# Reviewing a minibinder against a Micrococcaceae protein-tyrosine-phosphatase

This site on a protein-tyrosine-phosphatase from Micrococcaceae poses a mixed chemical problem. Its loops carry aromatic rings beside acidic and small polar side chains, while nearby helices add charges of both signs. A binder must cover the rings while leaving polar groups with partners or access to water.

Target sequence: MYRVAAVCTGNICRSPIAEFMLAEAVEEAGLSDHVSVESFAVSAYEEGNPMDRRARSWLVDNEVGEREDIDAHISRPITAQALEGLSLALALDVEHLAELRALAEGFPDDPANNPTIRLIGSFNPELETASPEEQGIYDPWYGGPEDFDKVSEMIRACVPGVIEFIRHELAARAVLDVE

Starting minibinder, 94 residues: SREEERRRVREAYEEVLRIVRRLGLEVESVEERPEILAIVLARKGDRVIRVRGRIRVEDGRIQYGAALGDEPGRAVTPEEFEETLRELKRRAEQ

Folding the sequences together gives this model.
């Protein structure tokens, strides 16, 4: 199983939106038997809380994900063990990238089994050569509906690049397995 | 600089704690993060008031936020912050 997770601060706004978009894209790509998608927080601040109602409204209004799954979402902090079990960790912004990399410092030097840790924005082809700060996806929590629309569109722009990367990763595994 | 940002975050964090305690709210947990002010869980009875703060990218000013329970949070200015917490405390009590 190729395990993907999106990670932001609270796991109630950005990373749940990314999770549901990516899960939908994985299904549309025919990859659901090989790829799982989830999301985590770097903070315990929102642990146990449901998705922010504004993020929920955006997903429902845009028909991304199933209502039952959206309502079942609960914020949970990422652990070193959870991170070590991932194939791909997608940081929403630079502070999340830094925290995930710090958490991974304790992992064995085993590049074949350690997760790939990247900014989700690095998969946006229009931002490929941009700075990490420009690749970041800002926190909409302090804003209004416009900010949730904007952040969701920023995430959407990254989705095709993430799916293409996953396809290459799976193809590389299949080649190695045949040998 | 990173050092100046950390200092500003810590100063704002101490201000949040002073206000929370002055209002008679118990601090349940505190998180200090490099880019985000303390995430403070302040409990009144069975209800939790959550507080956060950040340095705004747009103008470098401190911006606070507060929420009661699982309600959507709201952004507040430093000038509005204490009154906002007082309102949330009142709602948490009945």
């Amino acid at each position: 199983m190729y395990r993907v997770a999106a990670v932001c601060t609270g796991n109630i706004c950005r990373s749940p939106i990314a999770e549901f978009m990516l899960a939908e894209a994985v299904e549309e790509a025919g990859l659901s038997d090989h790829v799982s998608v989830e999301s985590f927080a770097v903070s315990a601040y929102e642990e146990g809380n449901p998705m922010d109602r504004r993020a929920r409204s955006w997903l429902v209004d845009n028909e991304v994900g199933e209502r039952e799954d959206i309502d079942a979402h609960i914020s949970r902090p990422i652990t070193a063990q959870a991170l070590e079990g991932l194939s791909l960790a997608l940081a929403l912004d630079v502070e999340h990238l830094a925290e995930l990399r710090a958490l991974a410092e304790g992992f064995p030097d085993d590049p074949a089994n350690n997760p790939t840790i990247r900014l989700i924005g690095s998969f946006n082809p229009e931002l490929e050569t941009a700075s990490p700060e420009e690749q970041g996806i800002y926190d909409p929590w302090y804003g209004g509906p416009e900010d949730f629309d904007k952040v969701s569109e920023m995430i959407r722009a990254c989705v095709p690049g993430v799916i293409e990367f996953i396809r290459h990763e799976l193809a590389a595994r299949a080649v190695l397995d045949v040998e | 600089s990173r050092e100046e940002e950390r200092r500003r975050v810590r100063e704002a964090y101490e201000e949040v704690l002073r206000i929370v305690r002055r209002l008679g709210l118990e601090v349940e947990s505190v998180e200090e993060r490099p880019e985000i002010l303390a995430i403070v869980l302040a409990r009144k009875g069975d209800r939790v008031i959550r507080v956060r703060g950040r340095i705004r990218v747009e103008d470098g000013r401190i911006q606070y936020g507060a929420a009661l329970g699982d309600e959507p949070g709201r952004a507040v200015t430093p000038e509005e912050f204490e009154e906002t917490l007082r309102e949330l405390k009142r709602r948490a009590e009945q």

All structures and binding effects described here are computed predictions, not measurements. Every replacement is in the binder, and each mutant is built from and compared with the best design so far.

## p.Arg52His

In strand 3, p.Arg52His gives a large predicted loss. The binder's arginine lies against target Tyr45, Trp141 and Tyr142 and forms salt bridges with target Glu46 and Asp139. With histidine, the binder cannot be placed reliably. This shorter, mostly neutral side chain probably lacks the reach and charge to serve both rings and acids.

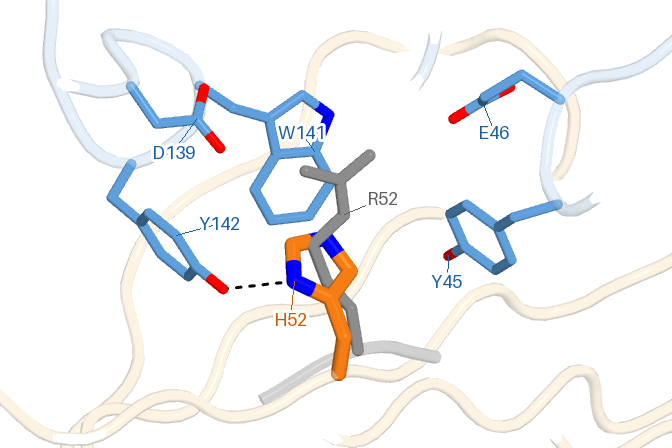
The p.Arg52His replacement beside target Tyr45, Glu46, Asp139, Trp141 and Tyr142, with the old side chain gray, the new one orange and target residues blue. Only one of the repeated predictions is pictured each time, with dashes for its possible hydrogen bonds; the text follows the consensus of the predictions, so the two can differ.

## p.Arg33Pro

With the loop replacement p.Arg33Pro, the modelled interface deteriorates sharply. Binder Arg33 rests on target Val42 and Ser43, hydrogen-bonds to the Val42 backbone and pairs with target Glu99. The mutant's binding arrangement is uncertain. Proline removes the charge and restricts the backbone, and either could be responsible.

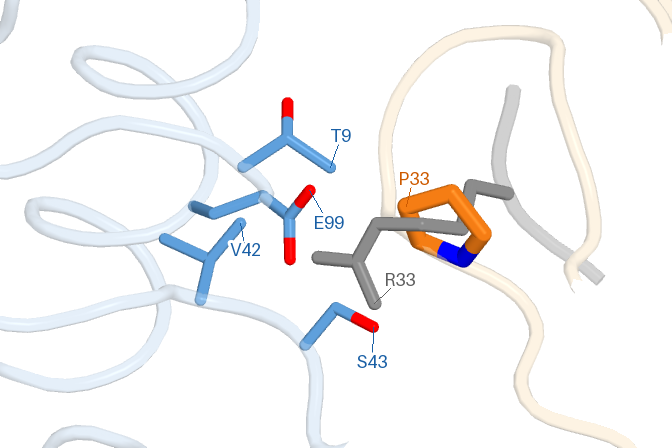
The p.Arg33Pro mutant laid onto the earlier pose, near target Thr9, Val42, Ser43 and Glu99.

## p.Asp70Asn

The predicted effect of p.Asp70Asn, in another loop, is neutral. A salt bridge to target Arg53 gives way to contact between the asparagine and target Pro50. The charge pair seems dispensable, or the new contact offsets its loss. Binder Asp70 stays.

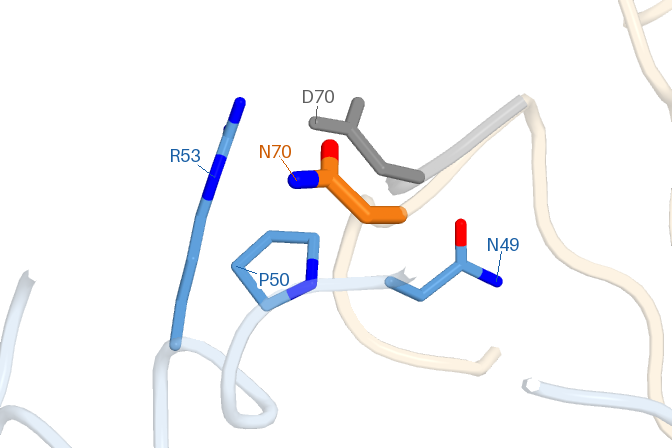
The p.Asp70Asn replacement with target Asn49, Pro50 and Arg53.

## p.Gln63Met

In strand 4, p.Gln63Met has a strongly negative predicted effect. The binder's glutamine sits against target Tyr142, whereas the mutant yields no dependable model of the complex. Methionine is similar in length, which suggests that the polar amide matters.

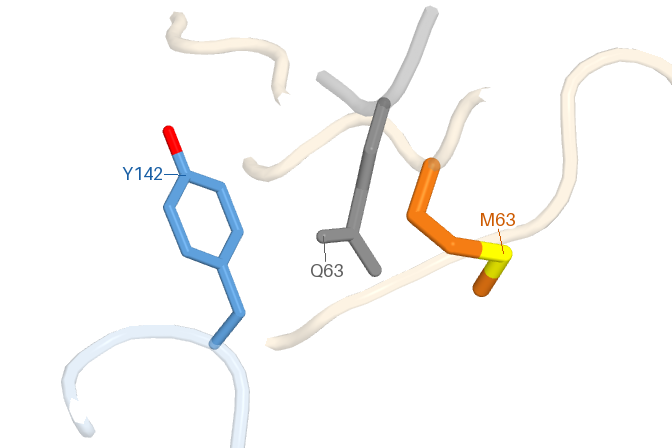
The p.Gln63Met replacement beside target Tyr142.

## p.Glu31Lys/p.Tyr64Phe

Combining p.Glu31Lys in strand 1 with p.Tyr64Phe in strand 4 brings a large predicted loss. Binder Glu31 hydrogen-bonds to target Ser43 and the backbone of target Ala44, while binder Tyr64 only grazes target Tyr142. How the mutant docks is unresolved. Lysine's inability to accept hydrogen bonds is a plausible cause, but neither replacement is tested alone.

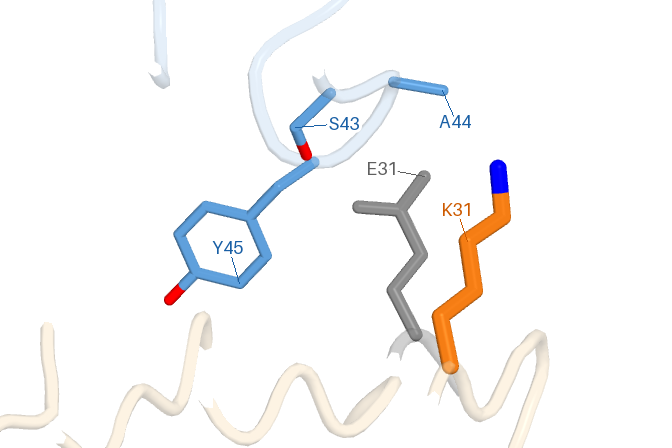
The p.Glu31Lys replacement, overlaid on the earlier pose, with target Ser43, Ala44 and Tyr45.

## p.Val40Leu

The strand 2 replacement p.Val40Leu leaves the prediction essentially unchanged and is not kept. The valine only brushes target Tyr45, and leucine makes no lasting target contact, so little appears to be at stake.

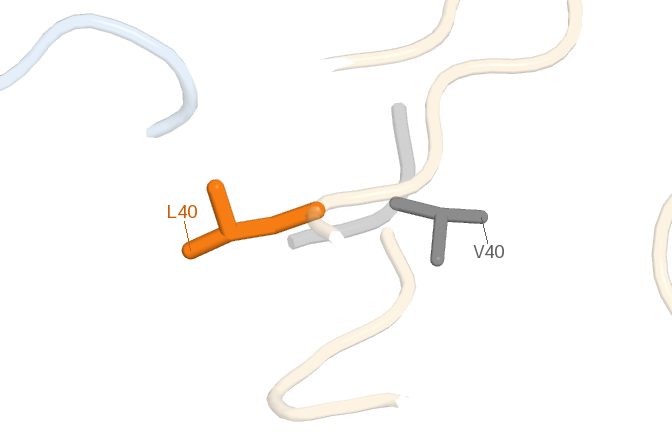
The p.Val40Leu replacement, with no target residue close enough to draw.

## p.Pro34Arg

With p.Pro34Arg, in the loop before strand 2, the modelled interface improves. Proline has no consistent target partner, but arginine lies against target Glu95. A long, positive side chain plausibly suits this acidic edge, although no salt bridge is modelled for it; freeing the backbone may also help. Binder Arg52 loses its salt bridge to target Glu46. The mutant becomes the best design so far.

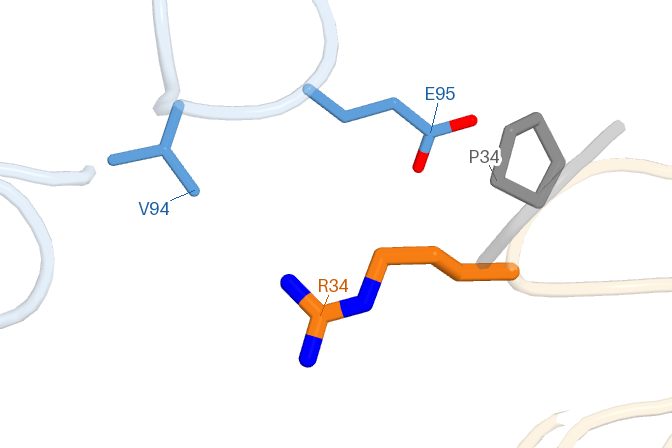
The p.Pro34Arg replacement near target Val94 and Glu95.

## p.Gln63Leu

Back in strand 4, p.Gln63Leu produces a large predicted loss. Leucine still meets target Tyr142, and binder Arg52 regains its salt bridge to target Glu46, but binder Glu31 loses its hydrogen bond to the backbone of target Ala44. Taken with the methionine mutant, this suggests that hydrophobic contact cannot substitute for glutamine's amide.

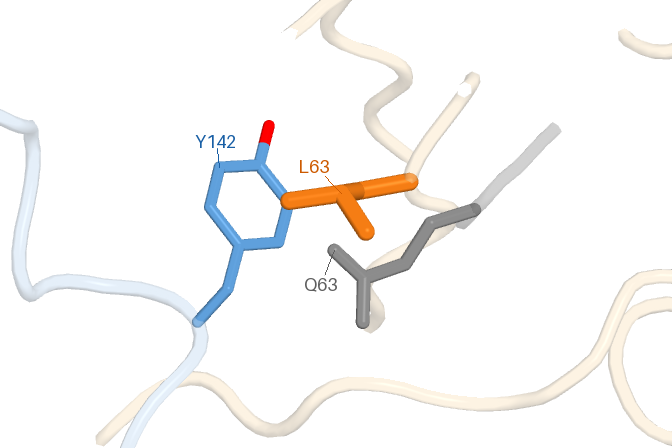
The p.Gln63Leu replacement beside target Tyr142.

## p.Ile39Val/p.Ala92Val

Together, p.Ile39Val in strand 2 and p.Ala92Val in helix 2 give a predicted gain, and both are carried forward. Binder position 39 touches target Tyr45 before and after, while position 92 has no regular target contact in either form.

Nearby contacts rearrange. Binder Arg50 releases target Tyr45 and Glu46, and the backbone hydrogen bond to Tyr45 passes from binder Val51 to Arg52, which also settles against Glu46 and restores that salt bridge. The smaller side chain at 39 may let the ring sit differently, but the two replacements' contributions cannot be separated.

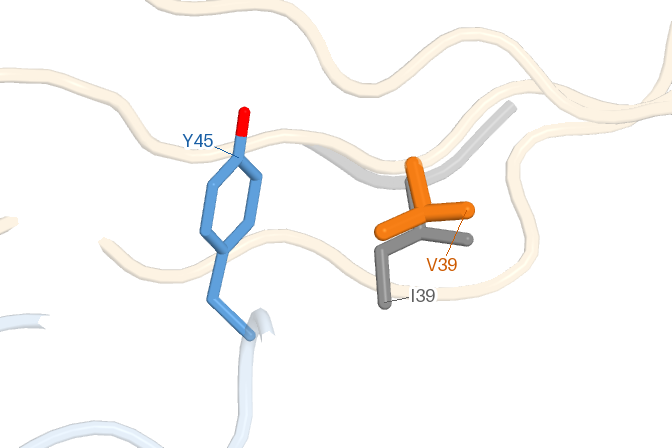
The p.Ile39Val replacement beside target Tyr45.

## p.Arg61Ala

For p.Arg61Ala in strand 4, the predicted effect is strongly negative. Neither side chain engages the target steadily, yet binder Val39 loses contact with target Tyr45, and binder Arg52 loses its backbone bond to Tyr45 and its packing against target Glu46. Binder Arg50 returns to Tyr45 and Glu46, and Arg52 pairs with target Asp139, without compensating. The effect appears indirect, perhaps acting through the sheet's shape or overall charge.

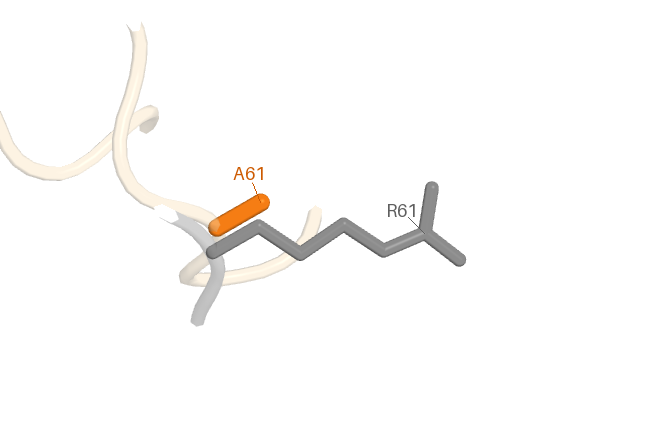
The p.Arg61Ala replacement, with no target residue within drawing range.

## p.Leu37Val/p.Arg74Ile

When p.Leu37Val in strand 2 joins the loop replacement p.Arg74Ile, the modelled interface deteriorates greatly. Binder position 37 still contacts target Tyr45, and position 74 still skims target Trp141 and Tyr142. However, the backbones of binder Arg52 and Gly53 lose their hydrogen bonds to Tyr45. The tyrosine may be seated less well, though either replacement could be responsible.

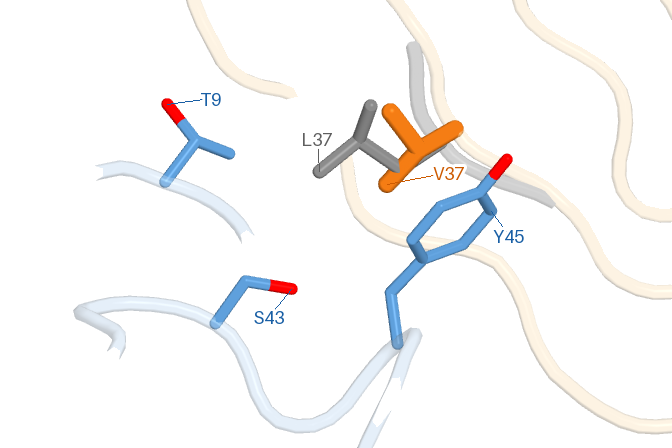
The p.Leu37Val replacement with target Thr9, Ser43 and Tyr45.

## p.Glu15Arg/p.Thr84Ala

The pair p.Glu15Arg/p.Thr84Ala, in helices 1 and 2, is predicted to be neutral and is not retained. Neither position holds a target contact before or after, which may explain why even a charge reversal is tolerated.

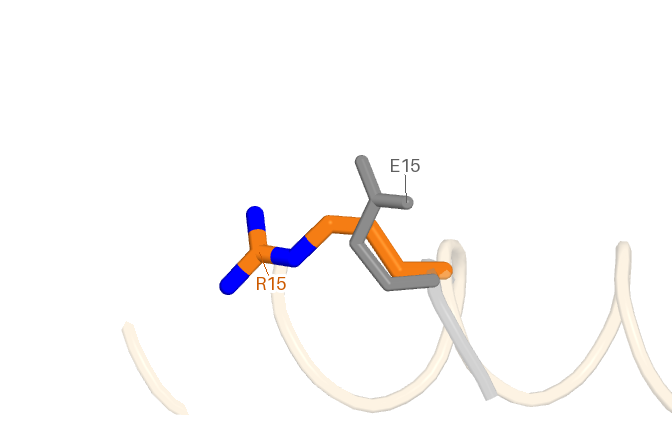
The p.Glu15Arg replacement, with no target residue near enough to show.

## p.Lys44Arg/p.Gly53Ala

Introducing p.Lys44Arg/p.Gly53Ala into strands 2 and 3 yields no clear predicted gain or loss. Binder position 44 remains positive and without a stable target partner. Binder Gly53 has a backbone hydrogen bond to target Tyr45, whereas alanine makes only glancing contact. That bond appears expendable in this combination. Neither replacement is kept.

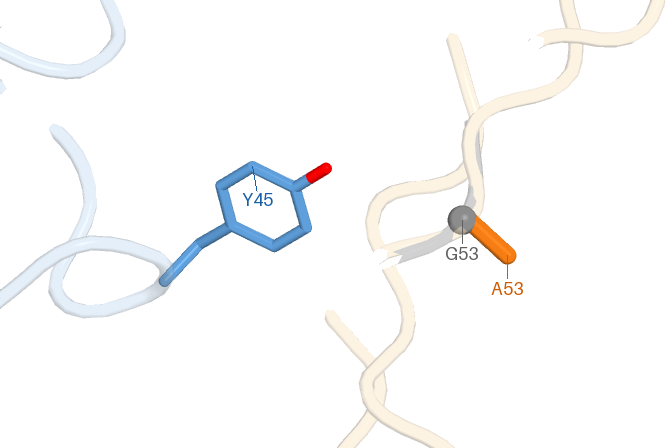
The p.Gly53Ala replacement beside target Tyr45.

## p.Arg33Pro beside Arg34

Made next to binder Arg34, p.Arg33Pro again causes a large predicted loss. Binder Arg33 contacts target Val42 and Ser43 and pairs with target Glu99, while the proline mutant finds no convincing placement. The neighbouring arginine apparently cannot make up for this replacement.

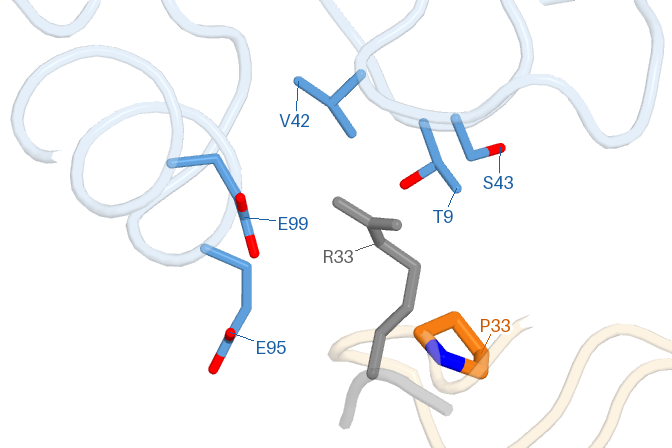
The p.Arg33Pro replacement with target Thr9, Val42, Ser43, Glu95 and Glu99.

## p.Glu15Arg/p.Phe81Met

With p.Glu15Arg/p.Phe81Met, in helices 1 and 2, the prediction stays level. Old and new side chains alike lack persistent target contacts, and methionine preserves the hydrophobic character of binder position 81. The pair is not adopted.

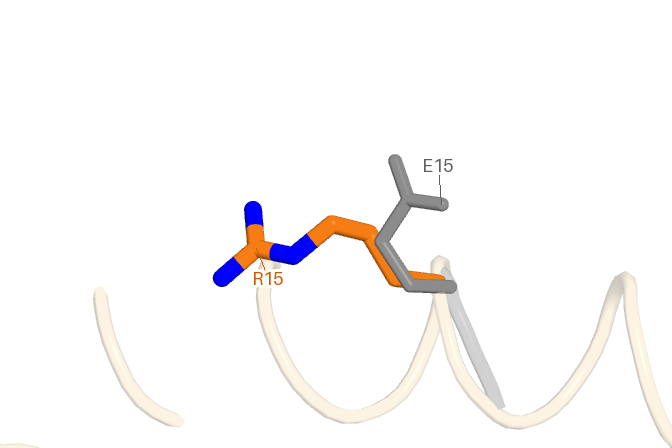
The p.Glu15Arg replacement in this mutant, with no target residue close enough to appear.

## p.Val30Ser

In strand 1, p.Val30Ser has no appreciable predicted effect and is left out. Neither valine nor serine maintains contact with the target. Binder Arg2 gains a salt bridge to target Glu95, a reminder that an added charge pair need not improve a design.

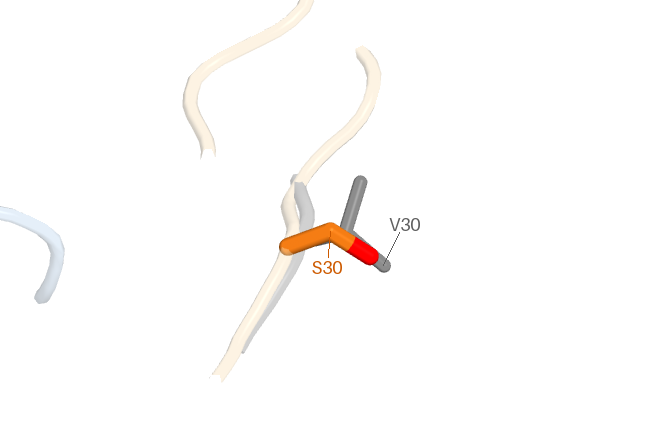
The p.Val30Ser replacement, with no target residue near enough to draw.

## p.Pro34Arg/p.Ile39Val/p.Ala92Val

The best design overall carries p.Pro34Arg/p.Ile39Val/p.Ala92Val. It shows a large predicted gain over the start, and its interface is modelled with confidence.

Final sequence: SREEERRRVREAYEEVLRIVRRLGLEVESVEERREILAVVLARKGDRVIRVRGRIRVEDGRIQYGAALGDEPGRAVTPEEFEETLRELKRRVEQ

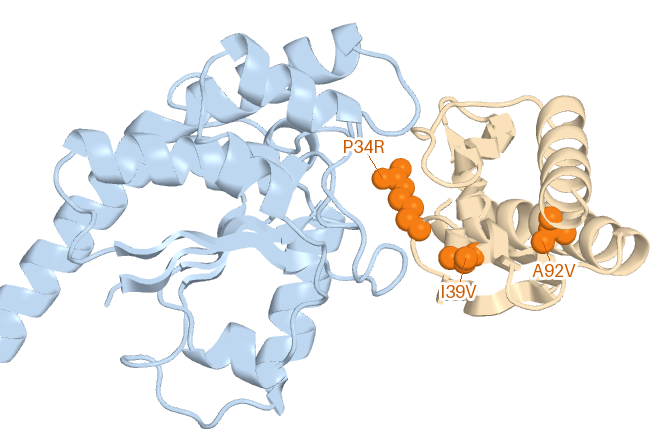
The final complex, with the target pale blue, the binder pale orange and side chains that differ from the start as orange spheres.

## What this target wants from a binder

The predictions favor surrounding target Tyr45 with aliphatic side chains, here binder Leu37 and Val39, and with backbone hydrogen bonds from strand 3. They also favor arginine where rings adjoin acids, probably because it offers both packing surface and charge. In the final model, binder Arg52 contacts target Tyr45 and pairs with target Glu46. Binder Arg54, which no mutant tests, lies against target Tyr45, Trp141 and Tyr142 and pairs with target Asp139.

Toward the acidic helix, the preferred arrangement is binder Arg33 facing target Glu99 and binder Arg34 against target Glu95. Binder Gln63 is favored beside target Tyr142. A hydrogen-bond acceptor at binder position 31 appears to suit target Ser43 and Ala44, though that evidence comes from a double mutant.

The predictions argue against histidine at binder position 52, proline at 33, methionine or leucine at 63, and the pairs p.Glu31Lys/p.Tyr64Phe and p.Leu37Val/p.Arg74Ile. They tolerate the helix replacements tried, but favor keeping binder Arg61, so a residue without a direct target contact cannot be assumed free to change.